User: The target is a bacterial plasmid stabilization protein, possibly just one domain of it, and the binder is a nanobody.

Target sequence: MKLIIAPLARLDLLEIGDYIASDNIPRAETFVSELMDRCESLLNAPLSGRPRYDLLPGFRSVPYGRYVIFYTLSDAVVRIERILHGARNLAAIFDNDN

Starting binder: QVQLVESGGGLVQPGGSLRLSCAASGRTAKFFRLFILAWFRQAPGQGLEAVATIFTFIDVTYYADSVKGRFTISRDNSKNTLYLQMNSLRAEDTAVYYCAAKGVFRRGFDYWGQGTLVTVSS

The predicted pose of the binder on its target:
Amino acid sequence: MKLIIAPLARLDLLEIGDYIASDNIPRAETFVSELMDRCESLLNAPLSGRPRYDLLPGFRSVPYGRYVIFYTLSDAVVRIERILHGARNLAAIFDNDN
Amino acid sequence: QVQLVESGGGLVQPGGSLRLSCAASGRTAKFFRLFILAWFRQAPGQGLEAVATIFTFIDVTYYADSVKGRFTISRDNSKNTLYLQMNSLRAEDTAVYYCAAKGVFRRGFDYWGQGTLVTVSS
């Protein structure tokens, strides 16, 4: 089982880290690392996320703190598609991003 | 903390090739993926020149014009190792080569290796 973090999810991680780093650079580093660890943990339980086909076909999600990790499964690959703050308007985000 | 150790330098004839390695070690291998990694060089009597940079987070590379097409930066995240493949070497490539790392959220390159000497001469 292989993990891929999609380009948009990499930008999401940078945005999250930059937000935290405006106040606490060490915490930005540890929190982004924690998010990446949570993503890697899906390799051990790839079906553990809630199905989110209400947003996009094949999407699943798992929470981490106030953020939600969105991913897809395909051919022994976990692909992290987005990492978004849970208070955001997810329907608008996924319509605009597609 | 990240510690950086370069290797692979040496004497090589013009037109030859070398591959430099930079092994990262420290408290956690996880932070290797969160660095902007670079090779710098300093020829005798000259300032530091940024030779090649890899922005690991967005998978983007940058090369100085003087080495573009001849040098390739790459990494192996599983080994926490940065590489510089140097082909078609010229006398002007003679320098001490330094591996450097900048945390993606930091202001500058805070971690530096001790350098490895590359000498290109007949």
């Amino acid at each position: 089982m292989k993990l891929i973090i999609a380009p948009l999810a990499r930008l999401d991680l940078l945005e999250i880290g930059d937000y935290i780093a405006s106040d606490n650079i060490p915490r930005a580093e540890t929190f982004v690392s924690e998010l990446m660890d949570r993503c890697e943990s899906l390799l051990n339980a790839p079906l553990s996320g809630r199905p989110r086909y209400d947003l996009l076909p094949g999407f699943r999600s798992v929470p981490y703190g106030r953020y939600v990790i969105f991913y897809t499964l395909s051919d022994a690959v976990v692909r992290i598609e987005r990492i978004l703050h849970g208070a955001r308007n997810l329907a608008a985000i996924f319509d605009n991003d597609n | 903390q990240v510690q950086l150790v370069e290797s692979g330098g040496g004497l090589v004839q013009p037109g030859g090739s070398l591959r430099l390695s930079c092994a990262a070690s420290g408290r956690t291998a996880k932070f290797f993926r969160l660095f902007i990694l670079a090779w710098f060089r300093q020829a005798p009597g000259q300032g530091l020149e940024a030779v090649a940079t890899i922005f690991t987070f967005i998978d983007v590379t940058y090369y100085a014009d003087s080495v573009k097409g001849r040098f390739t930066i790459s990494r192996d995240n599983s080994k926490n190792t940065l590489y510089l493949q140097m082909n078609s070497l010229r006398a002007e490539d003679t320098a001490v080569y330094y591996c450097a790392a900048k945390g993606v959220f930091r202001r500058g390159f805070d971690y530096w290796g001790q350098g490895t000497l590359v000498t290109v001469s007949s």

Where do they meet?

Model: On a helical surface of the target, where hydrophobic Leu13, Leu14, Ile25, Val32 and Met36 lie among charged Arg10, Glu29, Asp37 and Glu40. Numbering runs sequentially along each chain, without an antibody scheme. Every structure and outcome here is computed, with nothing measured in a lab.

User: Take the starting binder as the incumbent, the design to beat. How do you rate mutating its Leu34 to Trp and Arg106 to Lys?

Model: Very harmful, the prediction says. In the incumbent, Leu34 in CDR1 rests against target Val32 and Met36, while Arg106 in CDR3 lies against target Ile25 and forms a salt bridge with Glu29. The new design cannot be placed reliably. Tryptophan may be too bulky, or lysine may pair less well, but the effects are not separable.

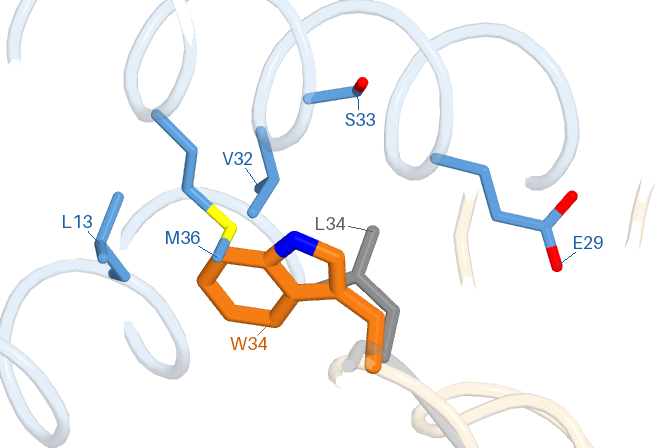
Leu34 to Trp, overlaid on the incumbent's pose near target Val32 and Met36, with the old side chain gray, the new orange and target residues blue. Here and below, any dashes link polar atoms that lie close in one sampled model; the description keeps to bonds found in a majority of the models.

User: Is Gly103 to Leu with Arg106 to Ser an upgrade?

Model: No, it is a large predicted downgrade, with no dependable pose. Gly103 in CDR3 only grazes target Glu29, so leucine might crowd that spot, while serine lacks the charge for Arg106's salt bridge. Either could be responsible.

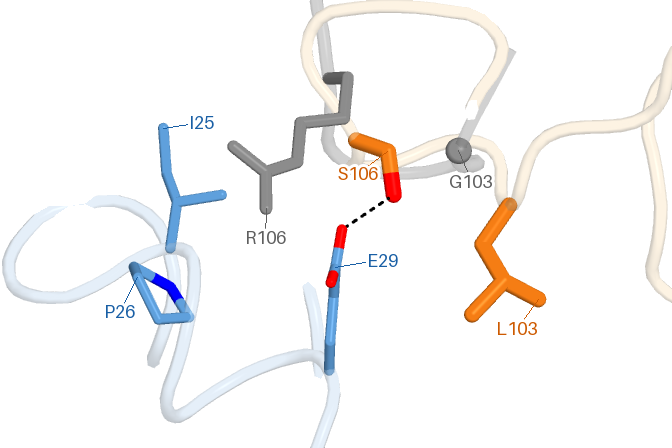
Gly103 to Leu and Arg106 to Ser, with target Ile25, Pro26 and Glu29.

User: Do Arg33 to Tyr and Phe105 to Tyr push affinity up or down?

Model: Far down, as modelled. Arg33 in CDR1 normally contacts target Met36 and pairs with Glu40. Phe105 in CDR3 nestles among target Leu14, Gly17, Asp18, Ala21, Ala28, Glu29 and Val32. The mutations remove a charge and may bury a hydroxyl, though no trustworthy pose shows which matters.

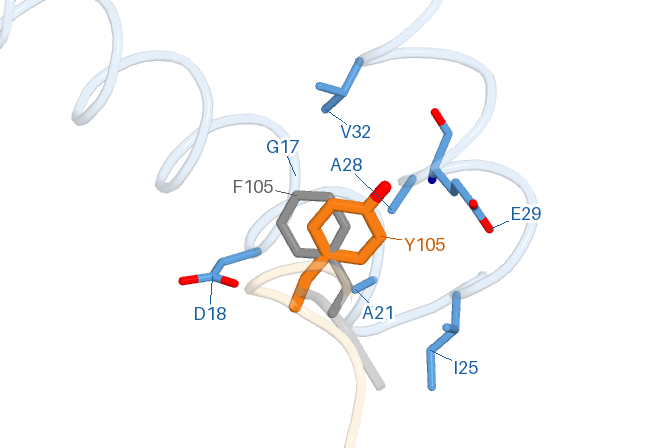
Phe105 to Tyr among target Gly17, Ala21, Ala28 and Val32.

User: Would Arg33 to Asn alone make binding worse or better?

Model: Much worse, by prediction, and the binder's placement becomes uncertain. Short, neutral asparagine probably cannot replace a side chain that both lies along target Met36 and carries a positive charge to Glu40.

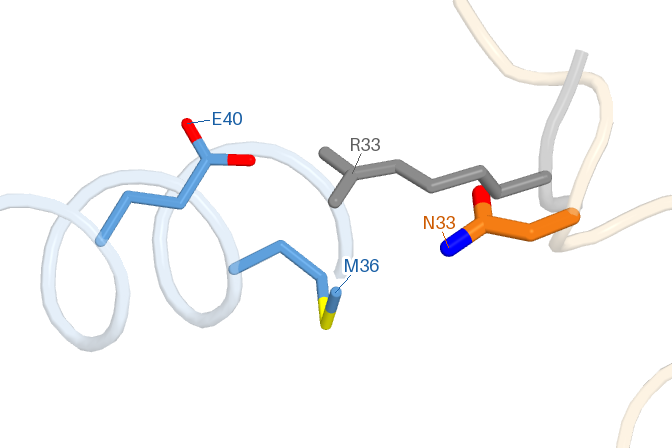
Arg33 to Asn beside target Met36 and Glu40.

User: Does the Phe105 to Asn design gain or lose affinity?

Model: It is predicted to lose a great deal. Target Gly17, Ala21 and Ala28 are small, leaving room for a ring to lie against the helices. No convincing pose emerges with asparagine, which presumably leaves that hollow poorly filled.

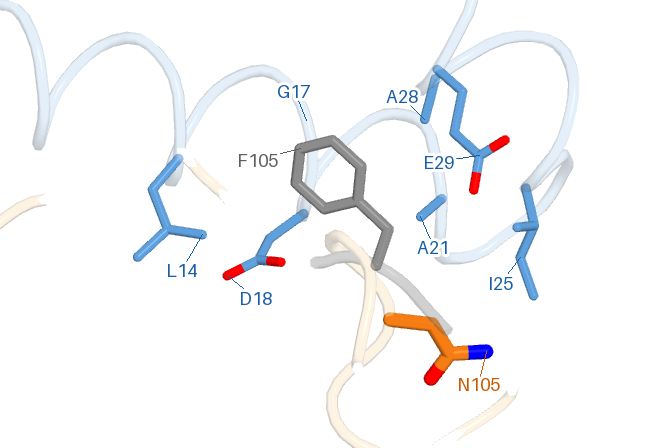
Phe105 to Asn near target Gly17, Ala21 and Ala28.

User: Rate this combination: Lys30 to Gly, Leu34 to Arg, Phe105 to Leu and Arg106 to Leu.

Model: Most likely very harmful, and no reliable complex is predicted. Binder Lys30 and Arg106 give up the charges that pair with target Asp37 and Glu29. Meanwhile, the Phe105 ring disappears, and position 34 takes on a charge where it faces hydrophobic residues. No single mutation can be blamed.

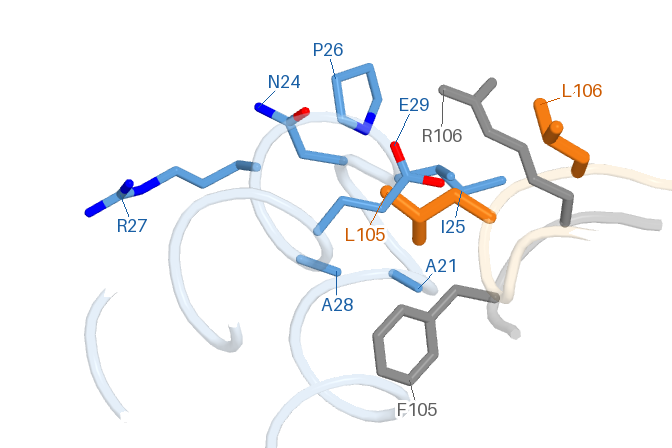
Phe105 to Leu and Arg106 to Leu, overlaid on the incumbent's pose near target Ala21, Ile25 and Glu29.

User: Is Val104 to Phe an upgrade over the incumbent?

Model: No, it is a steep computed downgrade. Val104 in CDR3 sits against target Leu14. Phenylalanine is also hydrophobic but much larger, so crowding is plausible, although there is no credible pose to confirm it.

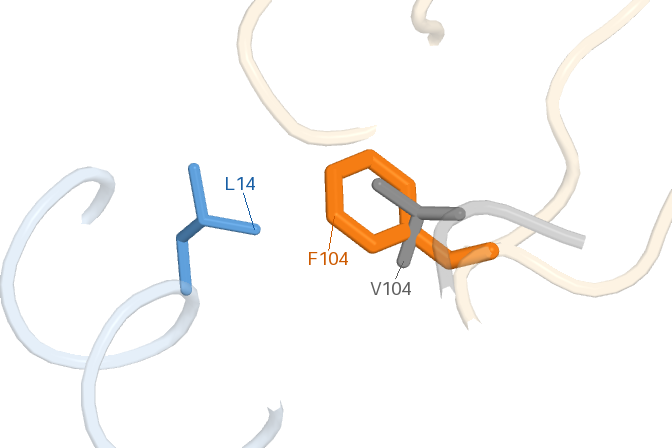
Val104 to Phe beside target Leu14.

User: Which way does affinity move with Phe57 to Leu, Asp59 to Glu, Gly103 to Tyr and Phe105 to Leu?

Model: Sharply down, in the prediction. In CDR2, Phe57 contacts target Arg10, Leu13, Leu14 and Met36, while Asp59 just brushes Arg10. In CDR3, the mutations add bulk near target Glu29 and remove the ring from its hollow. With the pose unresolved, the cause stays open, and the starting binder remains the incumbent.

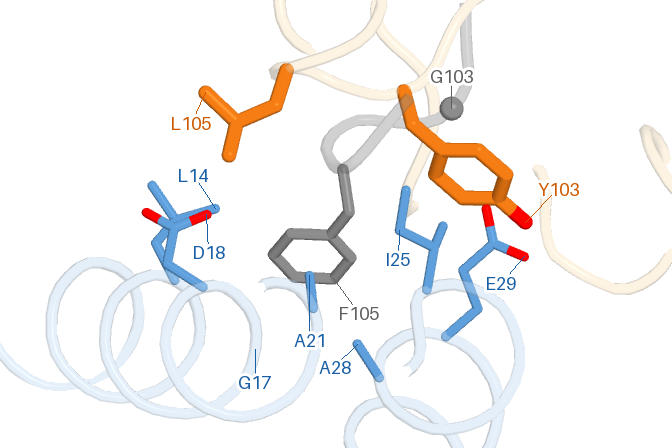
Phe105 to Leu and Gly103 to Tyr, overlaid on the incumbent's pose near target Leu14, Ala21 and Glu29.

User: Would Phe57 to Leu by itself make binding worse or better?

Model: Much better, as predicted, and this design becomes the incumbent. Leu57 still contacts target Leu13, Leu14 and Met36, and trades packing against Arg10 for a backbone hydrogen bond to it. Binder Phe31, Leu34 and Ile58 gain contacts with target Thr30, Glu29 and Arg10, respectively, though Leu34 leaves target Met36 and Phe105 leaves target Leu14.

The smaller side chain may let the loops settle more comfortably. The previous design's loss therefore seems to involve its other mutations.

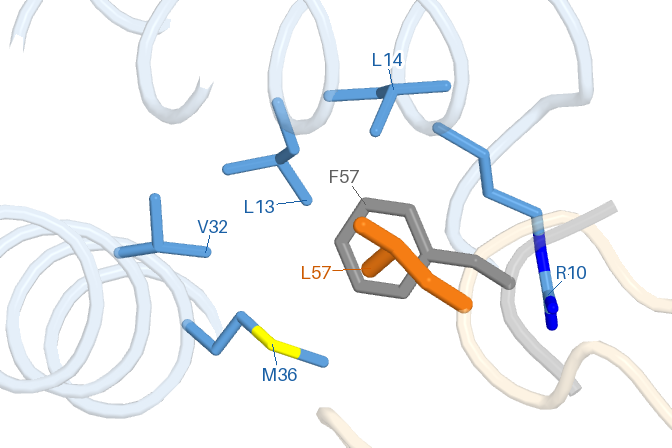
Phe57 to Leu among target Arg10, Leu13, Leu14 and Met36.

User: Tell me whether adding Ile58 to Leu and Arg106 to Tyr gains or loses affinity.

Model: It gains predicted affinity, and both mutations carry forward. Ile58 contacts target Arg10, whereas Leu58 also reaches Leu11 and Leu14. Tyr106 stays against target Ile25 without the salt bridge to Glu29, which binder Phe105 now packs against. Leucine's different branching may suit the hydrophobic patch, but neither mutation is tested alone.

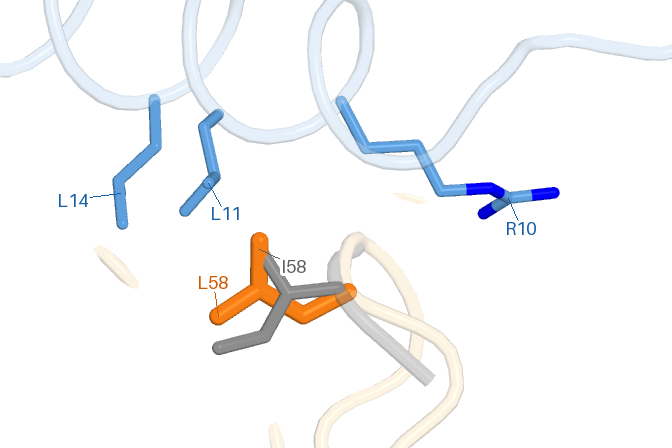
Ile58 to Leu beside target Arg10, Leu11 and Leu14.

User: How do you rate Gly108 to Asp?

Model: Neutral, most likely, as the prediction hardly moves. Neither residue at this CDR3 position makes lasting contact with the target, so the added charge appears to have no partner. The incumbent stays.

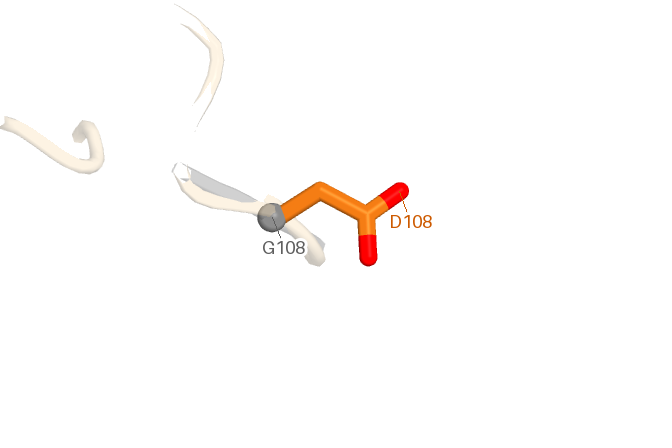
Gly108 to Asp, with no target residue close enough to draw.

User: Is it an upgrade to combine Phe31 to Arg, Arg33 to Tyr, Leu57 to Phe and Tyr106 to Ser?

Model: No, it is a predicted downgrade. The incumbent's Phe31 lies against target Glu29, Thr30 and Ser33, while its Arg33 hydrogen-bonds to target Ser33, contacts Met36 and pairs with Asp37 and Glu40. The new Arg31 takes over those arginine contacts, leaving Tyr33 to skim target Met36.

Phe57 contacts target Arg10 and Leu14 but loses Leu13, Met36 and the backbone hydrogen bond. Ser106 exchanges target Ile25 for a hydrogen bond to Glu29. Binder Leu34 and Leu58 also lose packing, and gains elsewhere, including a salt bridge from Lys30 to target Asp37, apparently do not compensate.

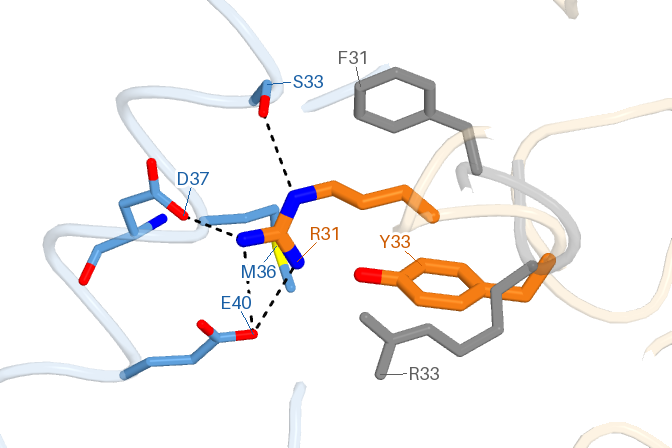
Phe31 to Arg and Arg33 to Tyr near target Ser33, Met36, Asp37 and Glu40, with the incumbent overlaid on the new pose.

User: Does Arg33 to His push affinity up or down?

Model: Down a long way, as computed. His33 still touches target Met36, but the hydrogen bond to Ser33 and the salt bridges to Asp37 and Glu40 vanish, and the pose shifts. As with asparagine, this suggests the position needs arginine's reach and charge.

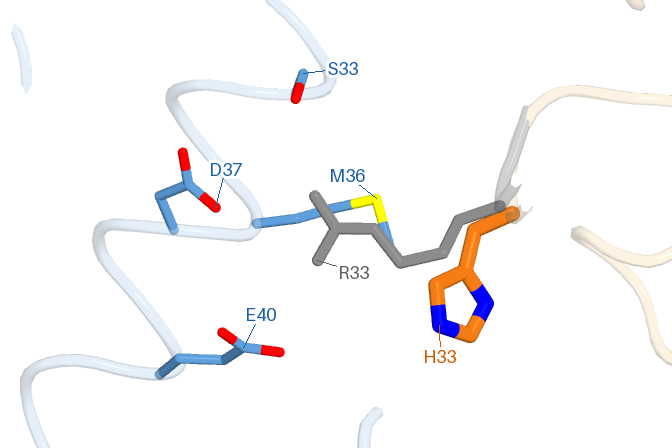
Arg33 to His with target Ser33, Met36, Asp37 and Glu40.

User: Would Lys102 to Arg make binding worse or better?

Model: Neither, by prediction, so the incumbent holds. This CDR3 mutation preserves the positive charge, and neither side chain consistently reaches the target.

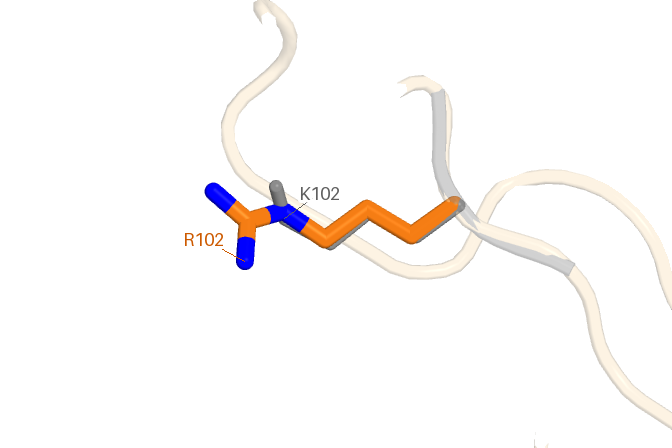
Lys102 to Arg, with no target residue near enough to show.

User: Does a design with Phe31 to Ser, Arg33 to Tyr, Leu34 to Asn and Phe105 to Leu gain or lose affinity?

Model: It is expected to lose heavily, and its placement is unreliable. Polar residues replace the CDR1 side chains covering target Glu29, Thr30, Val32 and Ser33, while the binder also gives up Arg33's charge and Phe105's ring. Several of these losses probably contribute.

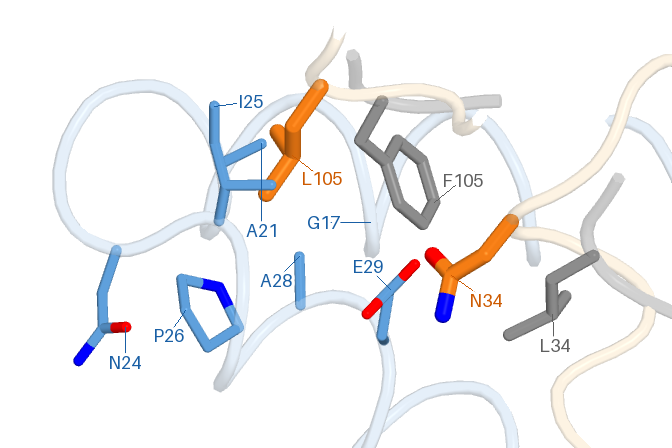
Phe105 to Leu and Leu34 to Asn, overlaid on the incumbent's pose near target Ala21, Ala28 and Glu29.

User: Rate Lys102 to Arg, Tyr106 to Arg, Gly108 to Asp and Asp110 to Ser together.

Model: Most likely neutral for predicted binding, so none is kept. Arg106 retains contact with target Ile25 and restores the salt bridge to Glu29, and binder Asp59 now rests against target Arg10. The other mutated positions make no steady target contact. The contacts do not explain why these additions bring no gain.

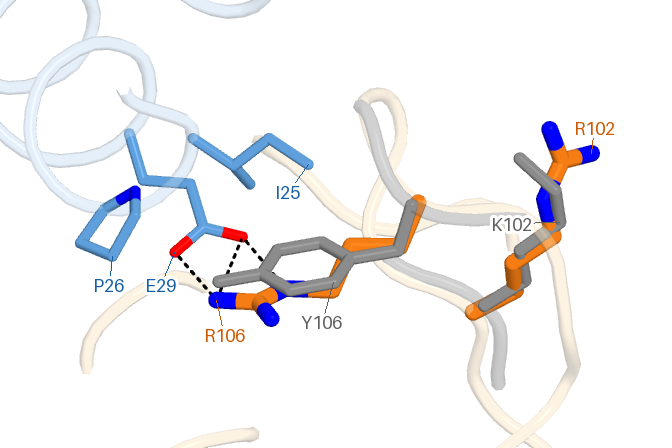
Tyr106 to Arg and Lys102 to Arg, with target Ile25, Pro26 and Glu29.

User: Is Thr28 to Asp with Phe55 to Val, Lys102 to Arg and Tyr106 to Arg an upgrade?

Model: Yes, it is a predicted upgrade and the new incumbent. Arg106 keeps contact with target Ile25 and pairs with Glu29, which loses its salt bridge to binder Arg27. Shrinking Phe55 in CDR2 removes its contact with target Leu14, which binder Phe105 regains. Positions 28 and 102 have no persistent target contact before or after.

The previous design carries the same arginine mutations without benefit, so Asp28 or Val55 may matter, but neither is isolated.

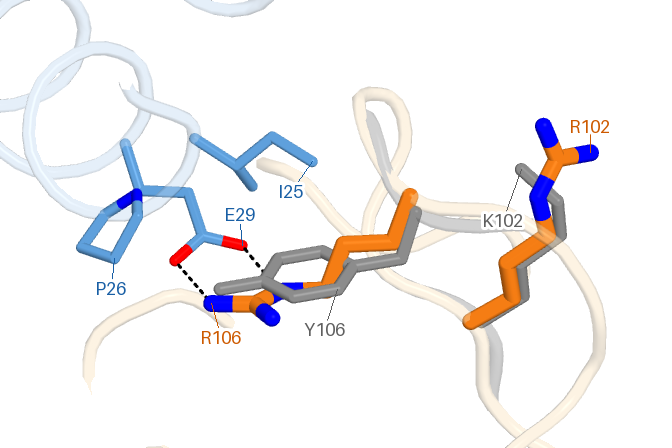
Tyr106 to Arg and Lys102 to Arg in this design, with target Ile25, Pro26 and Glu29.

User: Which design ranks best overall?

Model: The current incumbent, which is predicted to bind far better than the start. It carries Thr28 to Asp, Phe55 to Val, Phe57 to Leu, Ile58 to Leu and Lys102 to Arg, and its interface is modelled with confidence.

Its sequence: QVQLVESGGGLVQPGGSLRLSCAASGRDAKFFRLFILAWFRQAPGQGLEAVATIVTLLDVTYYADSVKGRFTISRDNSKNTLYLQMNSLRAEDTAVYYCAARGVFRRGFDYWGQGTLVTVSS

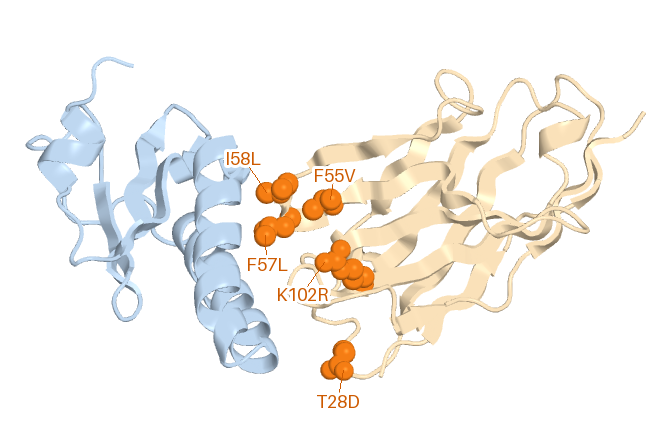
The whole final complex, with the target pale blue, the binder pale orange and side chains that differ from the start as orange spheres.

User: So what does this target want from a binder?

Model: The predictions favor hydrophobic packing flanked by salt bridges. Single mutations give the clearest support to a long, positive Arg33 facing target Asp37 and Glu40, to Phe105 filling the hollow by target Gly17, Ala21 and Ala28, and to leucine over phenylalanine at position 57, against target Leu13, Leu14 and Met36.

Support for the remaining contacts comes from combined mutations. Binder Phe31 and Leu34 cover the target helix around Val32, and Leu58 reaches target Leu11 and Leu14. Position 106 accepts arginine or tyrosine against target Ile25, so its salt bridge seems optional. Framework Arg75 sits near the like-charged target Arg10, an untested possible drawback.

The predictions argue against asparagine or histidine at binder position 33, a small polar residue at 105 and a bulky ring at 104.